Our target is phycocyanobilin lyase subunit beta, from Nostocales: MINVQTDITLDQLVFLSVESLIEAYHTCPNQNIQARIIRILAELGDDLALDLLVDVVGVEVANHCQGNVRRVAARGLEQMVISTTDPEKRKKAIDKLSWALLNAEDWALRYAAAVSLGGIATKEINTILVQAMTQESDRVVKERIRMILNV

Our starting minibinder is: MTKEEKIAEFTYLIAIGADPQIIASQLLQVLEAFGGKFKSGDEAVKYQVKEFKKYNPDADEFDLDEASVLTAKAIEVLIEDYPDNPLVKALRN

Modelled complex:
């Protein structure tokens, strides 16, 4: 059985329920395991993880090898928009990605939000991407937005 | 460190999503080991993504895009921090 403390291994994570993965994320201090949990939850697309992914995207600057987890969470929010039947959850995910694109101080989070919103590809989202392109100052992020908009 | 070890460390830093300054520092060591092989930033990105895939053979399209963008950002850091370094100047092309 998996040890609740710090002994959870990467191989053991795939056997956990969504609820157990969320609990493990909050109790495990190992950032590599936390990042793996977020990738598993994002790939599963189970909207029980919505609030966790929204919180991960909202975490402050991703220093100390945490940058990847925010980008993976943004991808997970995209997958949830595609898969969920709950319009309030869809709105919450899109609102968080839009917030990240327009307001995040971290260029990497703005980049990930743009990619994720571009994967959803609705008329409303193209309006948000156009707005982001006009205000974006980071060359890498701006070029990605331009490519998504095909301009 | 050998050239291969410097490349392996670079791809590891990409895989864990390290801070752009840390990735850029390692990229400079890779460029130094190659002695100015790359003619442009795009060429350097393509090479590094190819090496990333070698060390991460299960990488999907999302992982390869992340590798590409993190490398491009590291190049931008080098251009800003070391504008007069000949190895870095070539990356502006």
């Amino acid at each position: 059985m998996i040890n609740v403390q710090t002994d959870i291994t990467l191989d053991q994570l795939v056997f956990l329920s969504v609820e157990s993965l969320i609990e493990a994320y909050h109790t495990c201090p190992n950032q590599n395991i936390q990042a793996r949990i977020i990738r598993i939850l994002a790939e599963l697309g189970d909207d029980l993880a919505l609030d966790l992914l929204v919180d991960v995207v909202g975490v402050e600057v991703a220093n100390h090898c945490q940058g990847n987890v925010r980008r993976v969470a943004a991808r997970g929010l995209e997958q949830m928009v595609i898969s969920t039947t709950d319009p309030e959850k869809r709105k919450k995910a899109i609102d968080k990605l839009s917030w990240a694109l327009l307001n995040a101080e971290d260029w990497a989070l703005r980049y990930a939000a743009a990619v994720s919103l571009g994967g959803i590809a609705t008329k409303e989202i193209n309006t948000i991407l156009v707005q982001a392109m006009t205000q974006e100052s980071d060359r890498v992020v701006k070029e990605r937005i331009r490519m998504i908009l095909n301009v | 460190m050998t050239k291969e070890e410097k490349i392996a460390e670079f791809t590891y830093l990409i895989a864990i999503g390290a801070d752009p300054q840390i990735i850029a520092s390692q990229l400079l060591q890779v460029l130094e080991a190659f002695g100015g092989k790359f003619k442009s930033g795009d060429e350097a990105v393509k090479y590094q993504v190819k090496e990333f895939k070698k060390y991460n053979p299960d990488a999907d399209e999302f992982d390869l895009d992340e590798a590409s963008v993190l490398t491009a950002k590291a190049i931008e850091v080098l251009i800003e921090d070391y504008p007069d370094n000949p190895l870095v100047k070539a990356l502006r092309n």

Every structure here is modeled and every verdict on binding is a prediction drawn from that model, with nothing measured.

The first mutant is K73R. On the binder's fourth helix, K73 lies against the target's W107 and forms a salt bridge with its D138. What this edit does to predicted binding, relative to the starting design, is reduce it sharply. The model can no longer place the binder reliably. Arginine keeps the charge, so the trouble may be fitting its broad guanidinium group. The starting design remains our reference, the best design so far.

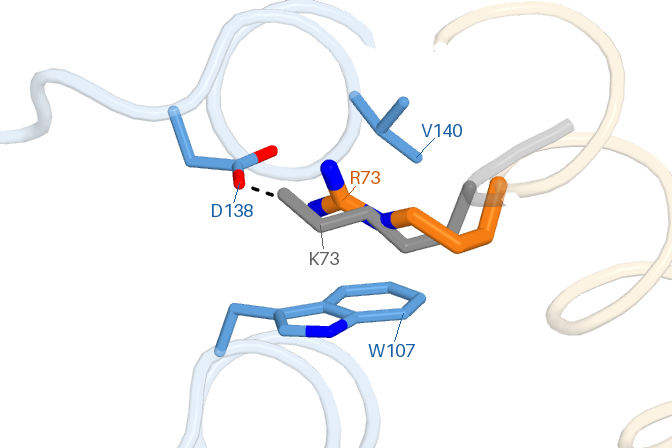
K73R with target residues W107, D138 and V140, showing the old side chain in gray, the new one in orange and the target's residues in blue. In every panel, a dashed line is a polar contact in that particular model; the description keeps to bonds found in a majority of the models.

Next is P20D, in the binder's second helix, where proline rests on the target's W107. Compared with the reference, this mutant is predicted to bind better. Aspartate keeps that contact and adds a hydrogen bond to the tryptophan, something proline's side chain cannot do and the likely source of the gain. We carry P20D forward in the new reference.

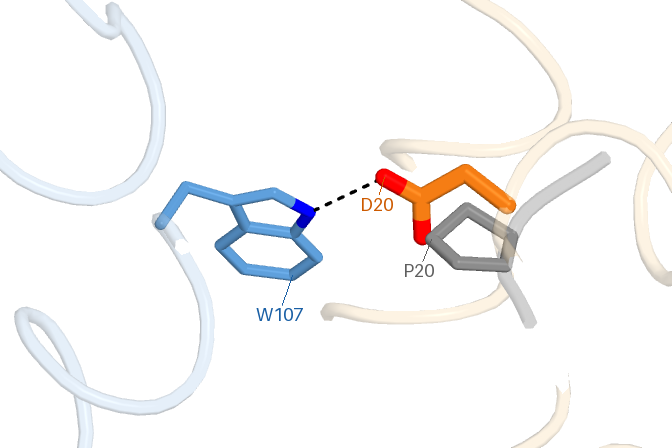
P20D beside the target's W107.

G17Q edits a binder loop, where glycine just grazes the target's H64, G67, N68 and R71. Were the binder to take it on, we would expect a large loss of binding. Glutamine leans on N68, but the binder's A15 loses its backbone hydrogen bond to that residue. The binder's D20 also loses its packing against target W107, and its D60 leaves target R75 to sit near the like-charged E43. The added bulk probably shifts the whole binder.

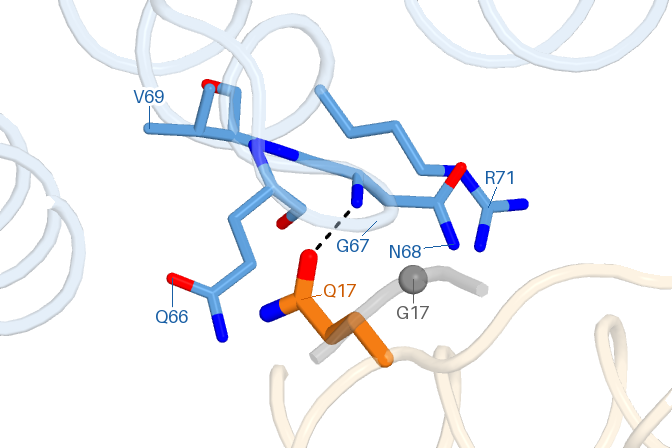
G17Q among the target's Q66, G67, N68, V69 and R71.

Back on the fourth helix, D65V replaces an aspartate that hydrogen-bonds to the target's Y111. Set against the reference, its computed binding is far inferior. No dependable arrangement of the complex emerges. Valine's side chain cannot make that hydrogen bond, which may be part of the reason.

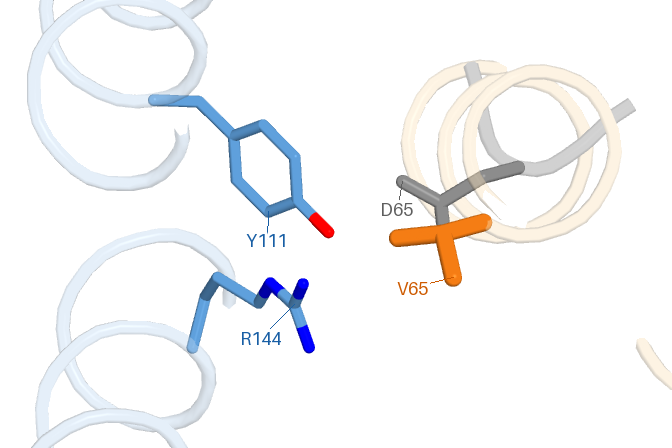
D65V with the target's Y111 and R144.

D19V changes a binder loop residue that has no lasting contact with the target. Its predicted effect is to weaken binding greatly relative to the reference. Valine finds no stable partner either, yet the binder's A15, D60 and D65 lose their bonds to the target's N68, R75 and Y111, respectively. The effect seems indirect, perhaps through the shape of the loop.

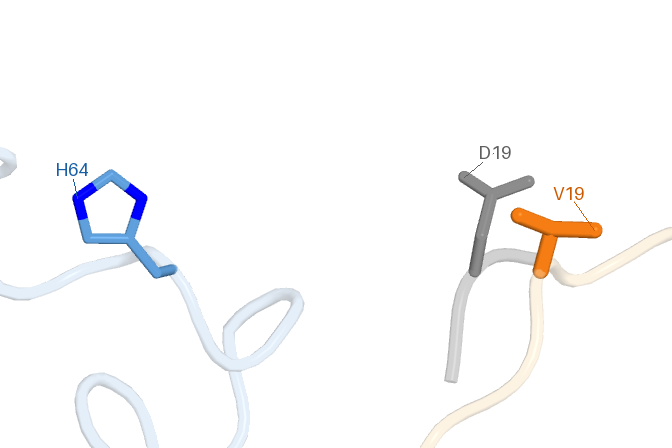
D19V near the target's H64.

With D65I, isoleucine replaces the aspartate bonded to the target's Y111. We compare it with the reference, and its modeled binding is much worse. The binder's placement becomes uncertain, as with valine, suggesting that a branched hydrocarbon is a poor substitute for this carboxylate.

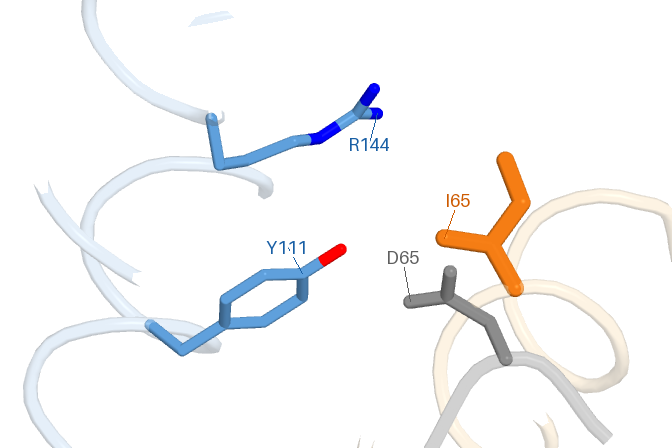
D65I with the target's Y111 and R144.

G17S puts serine in place of the glycine that skims the target's H64, G67, N68 and R71. Were the binder to adopt it, the predicted result would be a loss of binding. Serine hydrogen-bonds to N68 and R71, and through the backbone to H64. But the binder's A15, D60 and D65 lose their bonds to the target, and D60 again nears the target's E43. The new bonds apparently do not repay the disruption.

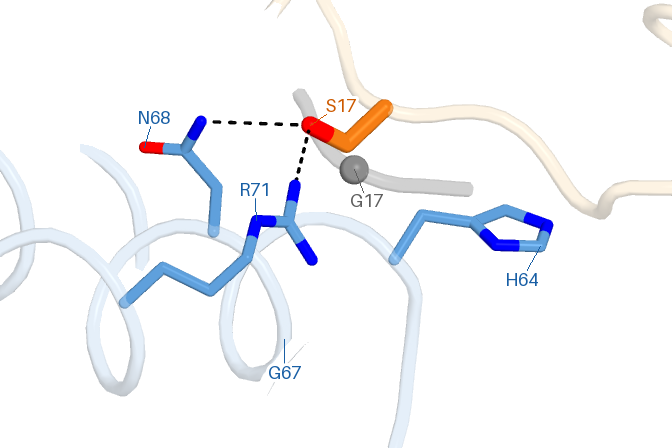
G17S among the target's H64, G67, N68 and R71.

K73N returns us to the lysine that spans the target's W107 and D138. Next to the reference, its predicted binding is far inferior, and the model cannot settle on a complex. Asparagine is short and neutral. Taken with the arginine mutant, this suggests that the site needs both lysine's charge and its long, slender shape.

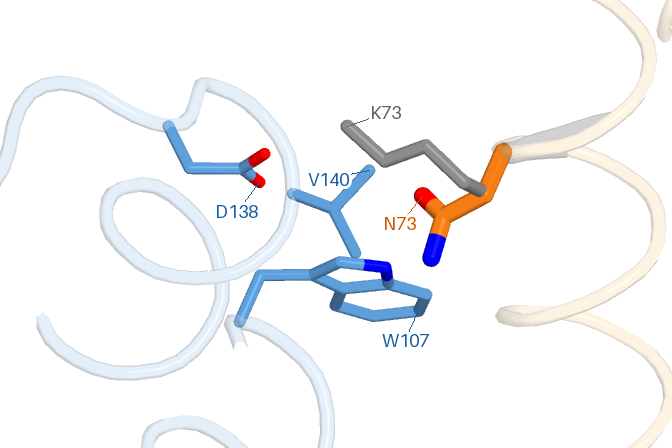
K73N laid onto the reference's pose, with the target's W107, D138 and V140.

G17A adds a methyl group where the binder brushes the target's H64, G67, N68 and R71. What it does to computed binding is cut it far below the reference's. There is no trustworthy structure to inspect. Since glutamine, serine and alanine all lose, glycine probably permits a close approach or a backbone turn that side chains hinder.

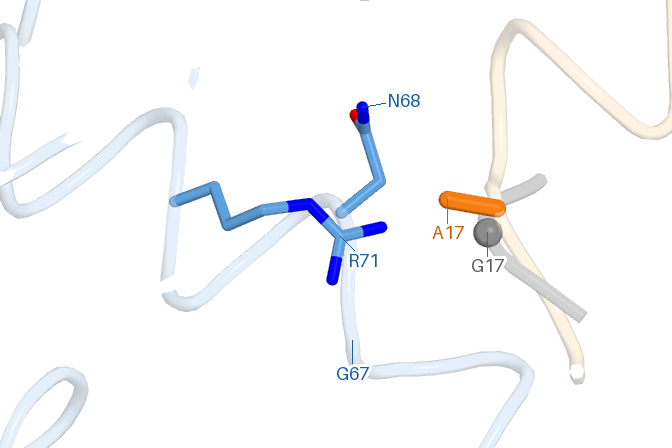
G17A with the target's G67, N68 and R71.

A15F sits in the binder's first helix, where alanine makes a backbone hydrogen bond to the target's N68. Judged against the reference, this mutant is predicted to bind worse. The bond survives, and the binder's D65 even gains packing against target Y111, while the new ring finds no partner. The contacts do not explain this loss.

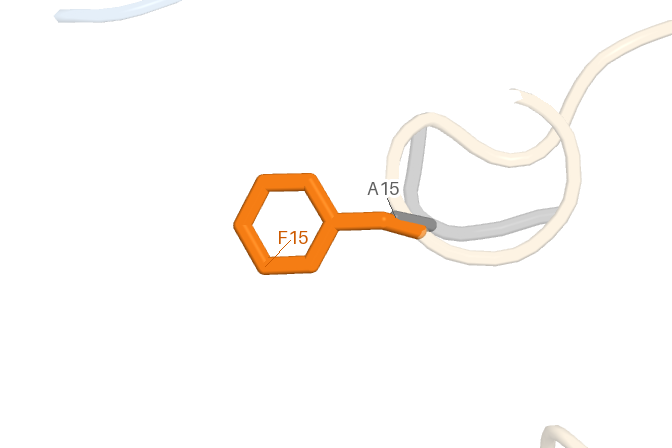
A15F, with no target residue close enough to be drawn.

D65N swaps the carboxylate that bonds to the target's Y111 for an amide. If the binder took this edit, we would expect binding to fall steeply. Once more, the model gives no reliable placement. Asparagine is about aspartate's size and can hydrogen-bond, but like valine and isoleucine it is neutral. The charge is probably what matters, especially as D65 pairs with the target's R144 in the starting design.

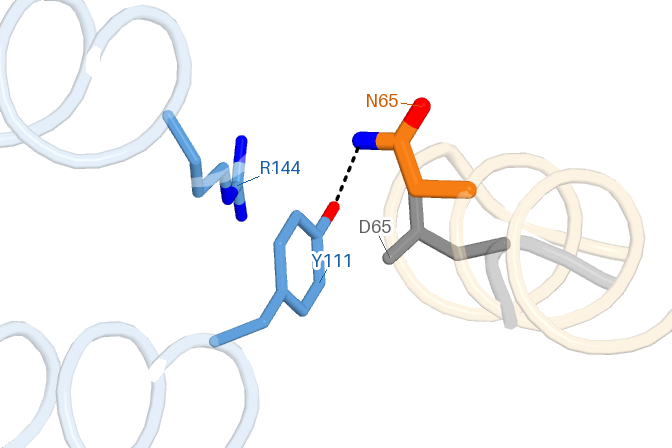
D65N with the target's Y111 and R144.

I22T alters a residue of the binder's second helix that does not consistently touch the target. Set against the reference, its modeled binding is indistinguishable. Threonine makes no lasting contact either, which is presumably why a smaller, more polar side chain matters so little. The reference keeps its isoleucine.

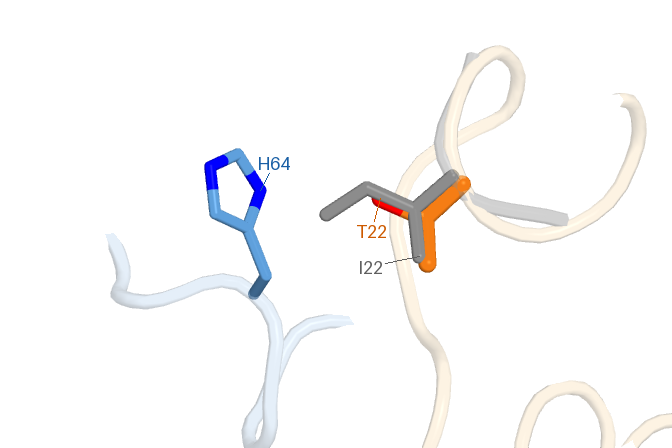
I22T near the target's H64.

D19P puts proline in the binder's loop, replacing the aspartate that lacks a regular target partner. What this does to predicted binding is essentially nothing, so the reference stands. Proline has no regular partner either. The charge therefore looks dispensable, and valine's penalty may instead reflect a backbone shape that aspartate and proline adopt more readily.

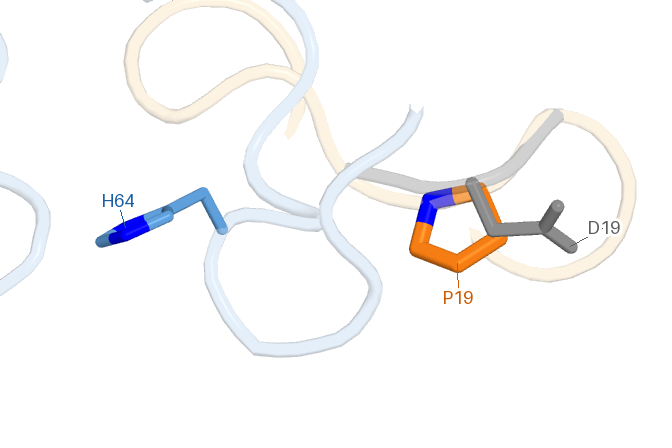
D19P near the target's H64.

E66D shortens a glutamate on the binder's fourth helix that lies along the target's R71 and forms a salt bridge with it. Compared with the reference, its computed binding is about equivalent, and we leave the edit behind. Aspartate scarcely reaches R71, so the salt bridge seems to contribute little overall.

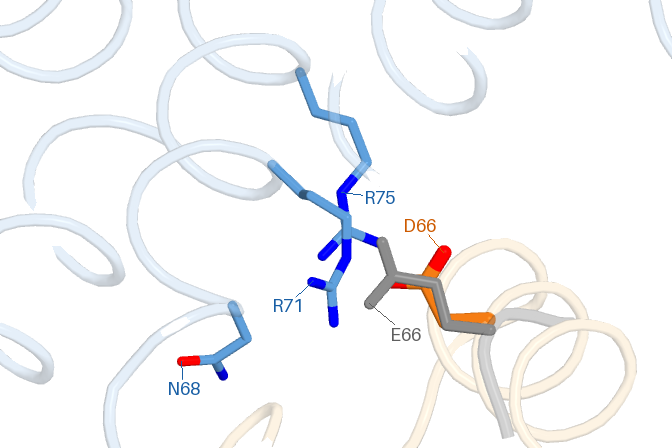
E66D with the target's N68, R71 and R75.

E66L gives us leucine in place of that same glutamate, with its packing and salt bridge to the target's R71. Were the binder to take it on, the predicted result would be an improvement in binding. Leucine still rests against R71. The binder's F62 and D65 gain packing against target A112 and Y111, respectively, although its D60 loses the bridge to target R75. Leucine plausibly suits arginine's hydrocarbon stem and costs less to strip of water than glutamate does. E66L joins P20D in the reference.

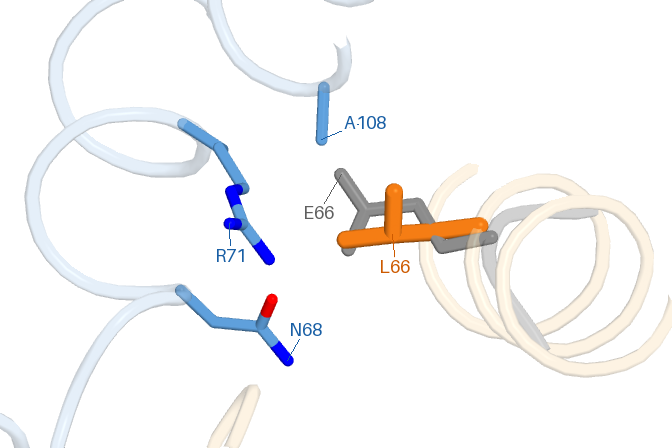
E66L with the target's N68, R71 and A108.

V69A trims a valine on the binder's fourth helix that touches the target's W107, Y111 and V140. Set against the updated reference, its predicted binding is superior. Alanine keeps W107 and Y111 and gives up V140. Meanwhile, the binder's D19 hydrogen-bonds to target H64, its D60 regains target R75, and its F62 reaches target R71. A smaller side chain may let the surrounding surfaces settle together. We carry V69A forward too.

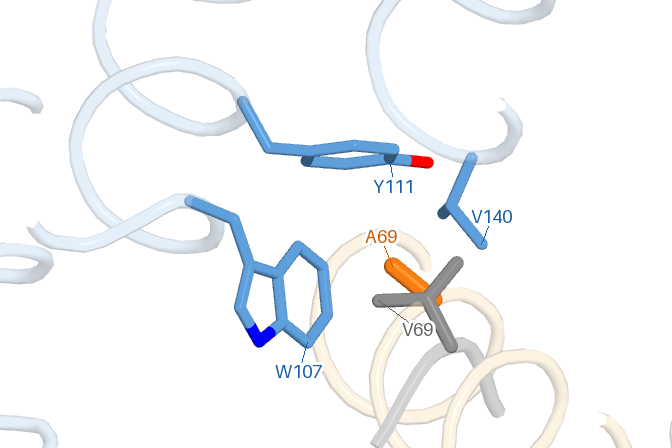
The binder's V69A with the target's W107, Y111 and V140.

I16V is in the binder's first helix, where isoleucine's backbone hydrogen-bonds to the backbone of the target's G67 and N68. Relative to the reference, it does next to nothing to modeled binding. Valine keeps those bonds and adds contact with the target's Q66. The main chain seems to do the work here, and we keep isoleucine.

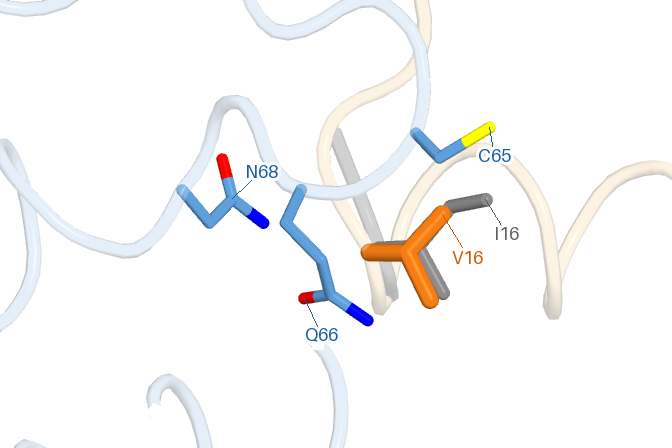
I16V with the target's C65, Q66 and N68.

The best design in this series combines P20D, E66L and V69A, and it is predicted to bind far better than the start, with a confidently modeled interface. Here is its sequence: MTKEEKIAEFTYLIAIGADDQIIASQLLQVLEAFGGKFKSGDEAVKYQVKEFKKYNPDADEFDLDLASALTAKAIEVLIEDYPDNPLVKALRN

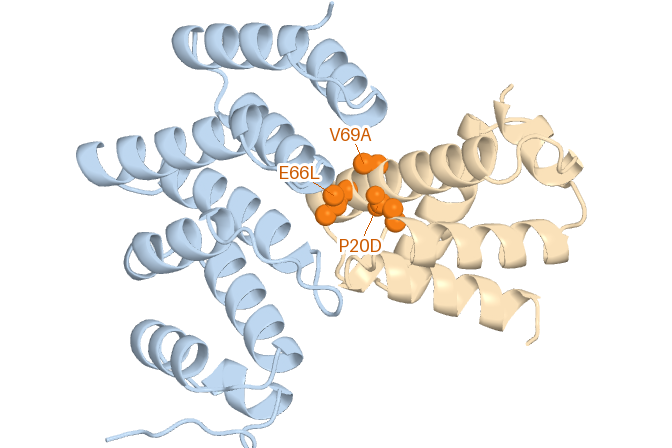
The whole final complex, with the target in pale blue, the binder in pale orange and the side chains changed by P20D, E66L and V69A as orange spheres.

So what does this target want from a binder? The predictions favor surrounding its W107 with the binder's D20, A69, L70 and K73. Position 20 does better with a hydrogen-bonding aspartate than with proline, and position 69 with a small alanine than with valine. At binder position 66, a nonpolar leucine against the target's R71 beats either acid, and nearby F62 lies against target R71, R75 and A112.

They also favor particular charges: lysine at binder position 73 for the target's D138, and aspartate at 65 for the target's Y111 and R144. The binder's D60, D63 and E76 pair with target R75, R39 and R139, respectively, though no mutant tests them directly.

Along binder residues 14 to 17, the predictions favor a backbone that can hydrogen-bond to the target's G67 and N68, with glycine at 17 and either isoleucine or valine at 16. They argue against adding a side chain at 17, putting phenylalanine at 15 or valine at 19, removing the charge at 65, or replacing the lysine at 73, even with arginine.